Researcher: The target is a Knr4/Smi1-like domain-containing protein from Hymenobacter.

Target sequence: MNKLSELNDLWKKAKIRTVDTATEQQVSEFEATHNLIIPHDLRGYFVAVNGTDRLPDNEFYTFCTLEQFQPITKVLDAWKNGIPRHSDVLEKIGSPQNCFVFADYSIYLFAYAIRLYPTESAQNEVYAICGGEYRIIAKSFSEFIDLYLQQADELTFCLIA

Starting minibinder: SEPEKRVQRMIRLIRMLYAFVKMGANVDKEKYFKLIDDIEDALEDIIENHGDEVTEEDVEEFRKLKNELIDEIEEYLKRNQ

Backbone model:
Amino acid sequence: MNKLSELNDLWKKAKIRTVDTATEQQVSEFEATHNLIIPHDLRGYFVAVNGTDRLPDNEFYTFCTLEQFQPITKVLDAWKNGIPRHSDVLEKIGSPQNCFVFADYSIYLFAYAIRLYPTESAQNEVYAICGGEYRIIAKSFSEFIDLYLQQADELTFCLIA
Amino acid sequence: SEPEKRVQRMIRLIRMLYAFVKMGANVDKEKYFKLIDDIEDALEDIIENHGDEVTEEDVEEFRKLKNELIDEIEEYLKRNQ
Repeated sequence: MNKLSELNDLWKKAKIRTVDTATEQQVSEFEATHNLIIPHDLRGYFVAVNGTDRLPDNEFYTFCTLEQFQPITKVLDAWKNGIPRHSDVLEKIGSPQNCFVFADYSIYLFAYAIRLYPTESAQNEVYAICGGEYRIIAKSFSEFIDLYLQQADELTFCLIA
Repeated sequence: SEPEKRVQRMIRLIRMLYAFVKMGANVDKEKYFKLIDDIEDALEDIIENHGDEVTEEDVEEFRKLKNELIDEIEEYLKRNQ
């Protein structure tokens, strides 16, 4: 919860207007629709702050609302003819339909996705995606938020320096 | 310092954007120029409020790279119109 308060403060400073939060019922409906579990930390994020609704923050990150939270198989298909060609990663990540995009950096220069499971899991892998390359940079949404609040180098692995 | 590190992150971002445009990235002109404007506004804010914490060298590098990126985007648009 302290991390969620810190996010609110950060986005308030970036002049990102308040986004309508998700209800517990909406989260449960998502889980039922997809037959996947939203982990407790990510559930807290949707219910307490629910992203930036396509508005970039002061570090040029955009965070998804629950309604915008879609699998990489749908989101990255739009990049099948783009550069970076993010759709190339879909052949490399196993069960990509279970990985959902929750953020991007600098107009999808990087995309960030979290793996969901049909039962409660000790870990939910977080992928940083750029073109056909990816790295698992965290094992939970909360761990990703620690990296984001620190602006850690792992967030934007640079292939072209 | 945090302001210095932020300027260095912005320089790194400009370099990455340049490289992708150079490789032929399909550029949404309005979104890219808006992003560039937002990055430059962030730099000007840092200079106003933390000018003693950033080097003249980094500011000059940022502005050079920004202009090169703008030129490359404009050249891309000419080739693809």

Modeller: All the structures and binding outcomes we discuss are computed predictions, not measurements.

Researcher: The first round changes the binder's Gln8 to Lys in helix 1 and Tyr32 to His in helix 2. What happens?

Modeller: The pair is predicted to be beneficial and becomes the running best. Tyr32 only grazes the target's Ile107, whereas the smaller His ring rests against it. Position 8 has no lasting contact either way, and the binder's Ala19 loses touch with target Ile160. A better fit at 32 is plausible, but neither substitution is tested alone.

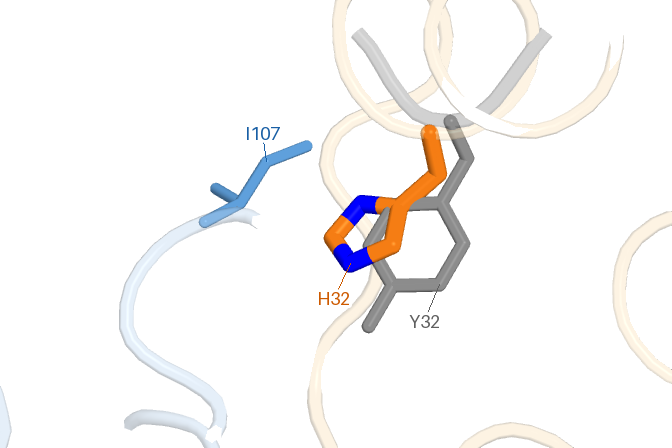
Tyr32 to His beside Ile107, with the old side chain gray, the new one orange and the target's residue blue. In every panel, a dashed line is a polar contact in that particular model; the text goes by what most predictions agree on, which may be fewer bonds.

Researcher: What about Lys31 to Asn, in helix 2?

Modeller: It scores below the running best. Lys31 lies against the target's Ile107, which Asn hardly reaches. Lysine's slender hydrocarbon stem may suit that nonpolar neighbour better than a short amide does.

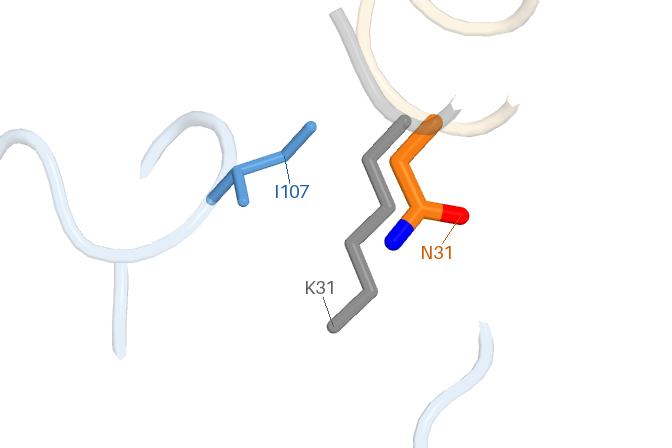
Lys31 to Asn beside target Ile107.

Researcher: And Leu13 to Met in helix 1, with Ile39 to Ala in helix 2?

Modeller: That is a predicted gain, and both are carried forward. Met13 keeps leucine's contacts with the target's Phe60, Tyr105 and Ser106, and Ala39 still meets Phe60. Flexible Met or compact Ala may fit more comfortably around that ring, but the unchanged partners leave the cause open.

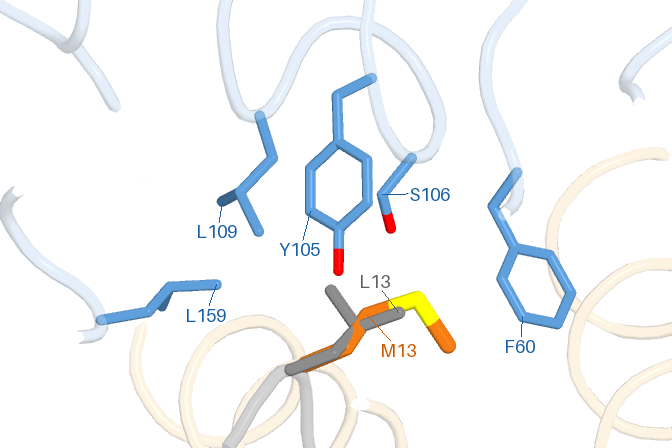
Leu13 to Met among target Phe60, Tyr105, Ser106, Leu109 and Leu159.

Researcher: How does Lys31 to Glu fare, together with the reversal Ala39 to Ile?

Modeller: It is predicted to be harmful. Glu31 still meets target Ile107, and Ile39 meets target Phe60. Elsewhere, binder Arg12 picks up target Cys158, while binder Leu35 loses target Ser106. Either the reversed charge or the restored bulk could be responsible.

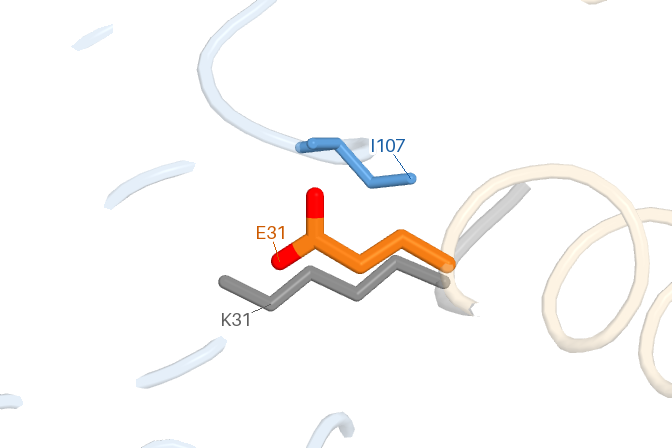
Lys31 to Glu next to target Ile107.

Researcher: Take Arg9 to Phe in helix 1 and Leu35 to Val in helix 2.

Modeller: The predicted loss is large. In the running best, Arg9 forms a salt bridge with the target's Glu59 and leans on Gln151, while Leu35 covers the target's Phe60, Ser106 and Ile107. The variant cannot be placed reliably, so its contacts are unknown. Phe cannot form that salt bridge and Val has less reach, so both may contribute.

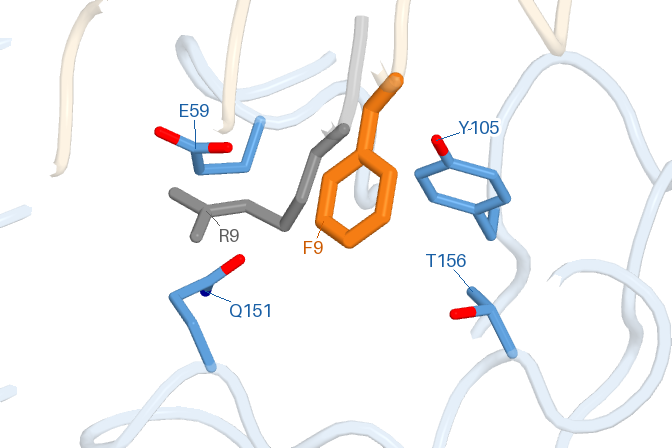
Arg9 to Phe with target Glu59, Tyr105, Gln151 and Thr156.

Researcher: What does Met23 to Glu do, at the end of helix 1?

Modeller: It is predicted to be neutral, and the running best keeps Met. Met23 touches the target's Ile83, while Glu finds no stable partner, which suggests this nonpolar contact is dispensable.

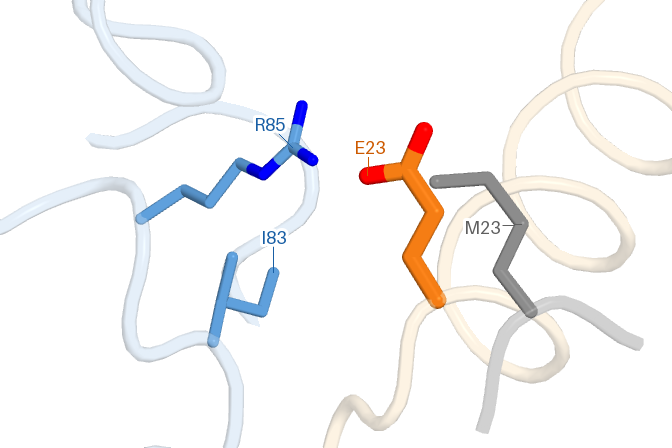
Met23 to Glu near target Ile83 and Arg85.

Researcher: Next is Gly24 to Leu, in the loop after helix 1, with Ala39 to Pro.

Modeller: This scores far below the running best, with no dependable model of the complex. Beforehand, Gly24 just brushes target Ile83, and Ala39 sits on target Phe60. Proline tends to break helices, and Leu cannot bend a loop as freely as Gly, so the binder's own shape may suffer.

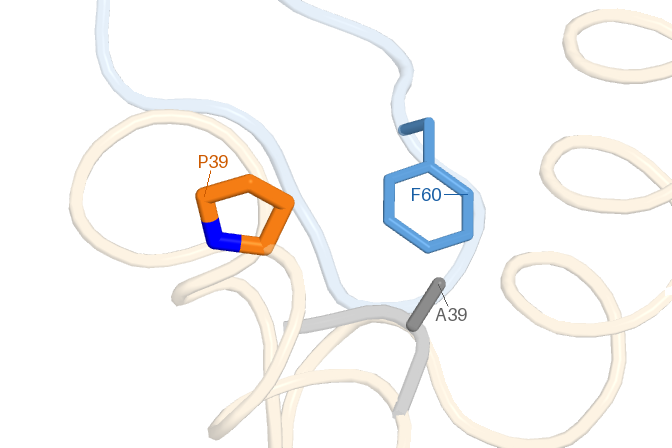
Ala39 to Pro by target Phe60, with the variant overlaid on the earlier design's pose.

Researcher: And Arg12 to Glu in helix 1, with Ala39 to Leu?

Modeller: The pair is predicted to be severely damaging, and its position on the target is uncertain. Arg12 has no persistent contact in the running best, although it hydrogen-bonds to target Thr156 in the starting design. Leu may crowd target Phe60 where Ala fits, but the charge reversal could also matter.

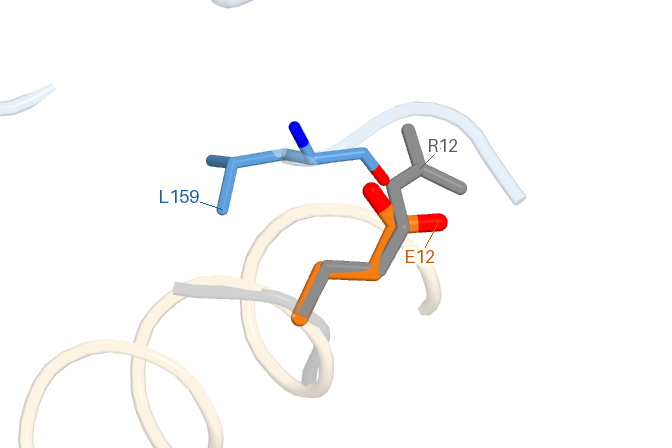
Arg12 to Glu near target Leu159, with the variant overlaid on the earlier design's pose.

Researcher: What about Phe20 to Ser and Met23 to Phe, both in helix 1?

Modeller: Together they are predicted to be deleterious. Phe20 lies across a nonpolar patch formed by the target's Ile83, Pro84 and Leu109. Ser trades that for a hydrogen bond to the Ile83 backbone, while Phe23 meets Ile83 just as Met does. The new bond and the relocated ring apparently do not repay the lost packing.

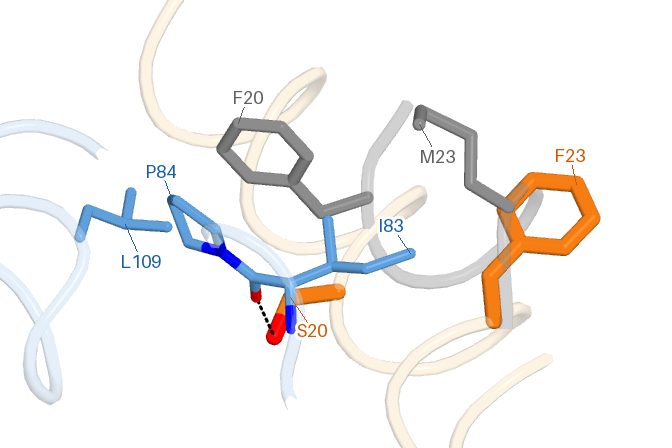
Phe20 to Ser and Met23 to Phe with target Ile83, Pro84 and Leu109.

Researcher: How does Tyr76 to Trp fare, in helix 3?

Modeller: It is predicted to be helpful and joins the running best. Neither residue holds a contact with the target, so the interface does not explain the gain. An effect on the binder's own packing is one possibility.

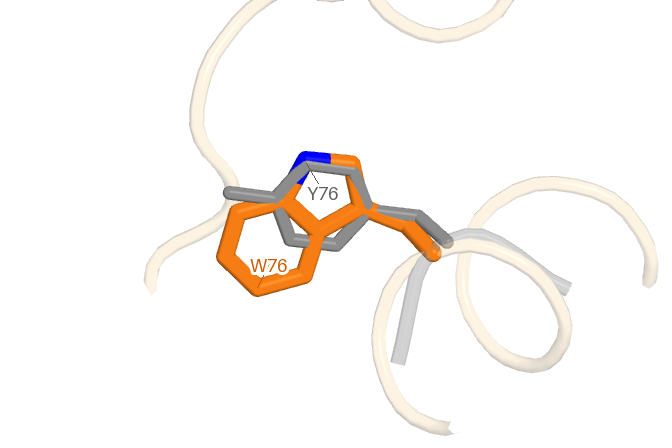
Tyr76 to Trp, with no target residue near enough to draw.

Researcher: And Lys31 to Arg?

Modeller: That is a predicted loss. Arg keeps both the positive charge and the contact with target Ile107, so neither accounts for the result. The site may prefer lysine's narrow shape to arginine's broad, flat tip.

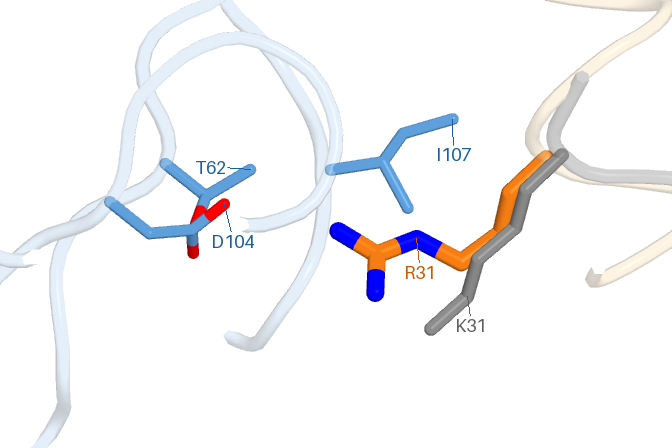
Lys31 to Arg with target Thr62, Asp104 and Ile107.

Researcher: What comes of Ala25 to Glu, in the loop, with Ala39 to Met?

Modeller: This round is predicted to be very harmful. Ala25 nestles against target Ile83, whereas Glu only skims Asn81, Ile83 and Arg85. Met39 stays on target Phe60. The binder's Met16 and Phe20 gain target Phe110 and Cys130, respectively, while its Met23 and His32 lose target Ile83 and Ile107. This suggests the binder shifts to accommodate the new charge, the added bulk or both.

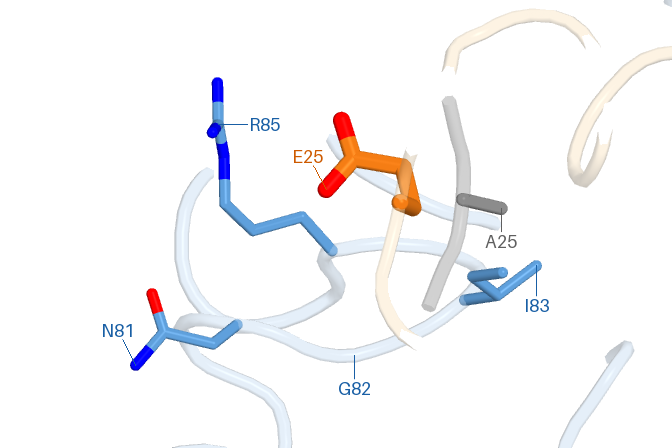
Ala25 to Glu near target Asn81, Gly82, Ile83 and Arg85, with the old binder overlaid on the new pose.

Researcher: Consider Met13 to Phe with Phe20 to Leu.

Modeller: It scores far below the running best. Phe13 keeps the target's Phe60 and Ser106 but loses Tyr105, and Leu20 keeps the target's Pro84 and Leu109 but loses Ile83. Binder Leu35 gains target Pro56. Both substitutions preserve nonpolar character, so shape probably matters too.

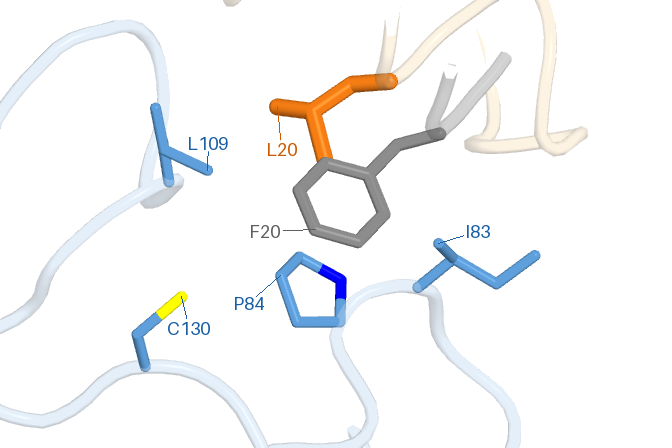
Phe20 to Leu with target Ile83, Pro84, Leu109 and Cys130.

Researcher: What about Lys31 to Trp and Leu35 to Ile?

Modeller: They bring a large predicted loss. Trp31 remains on target Ile107, and binder Ala19 regains target Ile160. Ile35, however, gives up the target's Phe60 and Ser106, keeping only Ile107. Branching nearer the backbone may spoil leucine's fit, though the bulky Trp could share the blame.

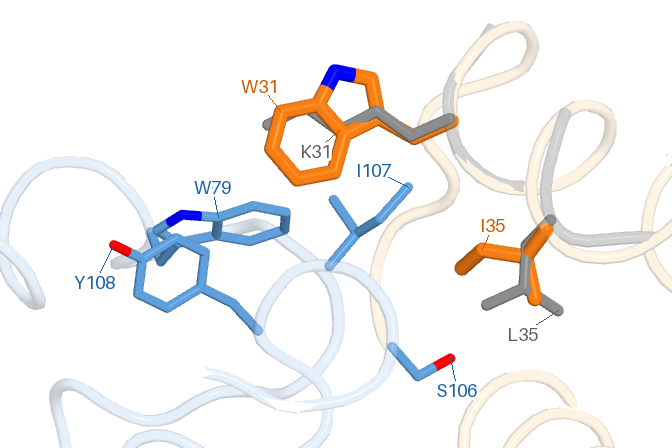
Leu35 to Ile and Lys31 to Trp with target Trp79, Ser106, Ile107 and Tyr108, the old binder overlaid on the new pose.

Researcher: And Arg9 to Lys with Leu35 to Phe?

Modeller: The combination is predicted to be strongly deleterious. Although still positive, Lys9 loses the salt bridge to target Glu59 and the contact with Gln151, settling against the target's Tyr105 and Thr156. Phe35 keeps target Phe60 and Ile107 but loses Ser106. Arginine's reach and leucine's shape may both count.

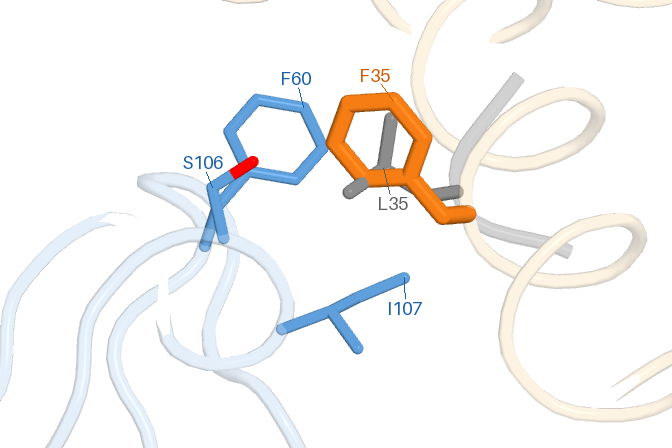
Leu35 to Phe with target Phe60, Ser106 and Ile107.

Researcher: Which design is best overall?

Modeller: The one carrying Gln8 to Lys, Leu13 to Met, Tyr32 to His, Ile39 to Ala and Tyr76 to Trp. It scores far above the start, and its interface is predicted with confidence.

Final sequence: SEPEKRVKRMIRMIRMLYAFVKMGANVDKEKHFKLIDDAEDALEDIIENHGDEVTEEDVEEFRKLKNELIDEIEEWLKRNQ

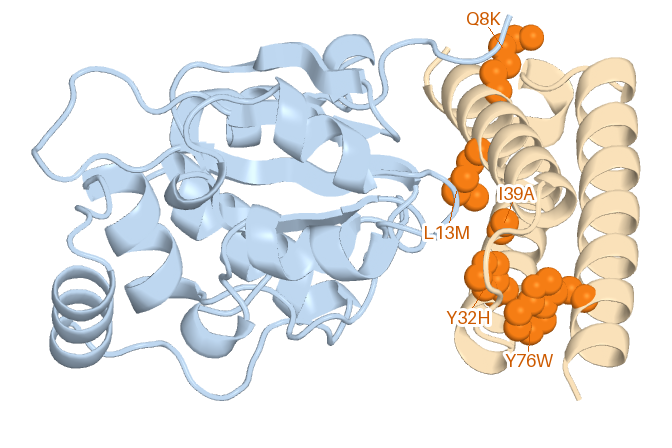
The final complex, with the target pale blue, the binder pale orange and side chains that differ from the start as orange spheres.

Researcher: So what does this target want from a binder?

Modeller: The predictions favor a closely fitted nonpolar face on helices 1 and 2. The binder's Met10, Met13, Leu35 and Ala39 gather around target Phe60. Its aromatic Phe20 covers target Ile83, Pro84 and Leu109, and its Met16 reaches target Leu109, Leu159 and Ile160. Binder Lys31 and His32 join Leu35 on target Ile107. For polar contacts, binder Arg6 and Arg9 form salt bridges with target Glu59, and binder Arg12 hydrogen-bonds to target Thr156.

Single substitutions in the binder support Lys at 31 and Trp at 76, away from the interface, and show that 23 tolerates Glu. The remaining evidence comes from pairs and is less certain. It favors keeping Arg9, Met13, Phe20 and Leu35, even over similar side chains, and a small residue at 39. It argues against proline in helix 2, negative charge at 12, and bulk or charge at loop positions 24 and 25.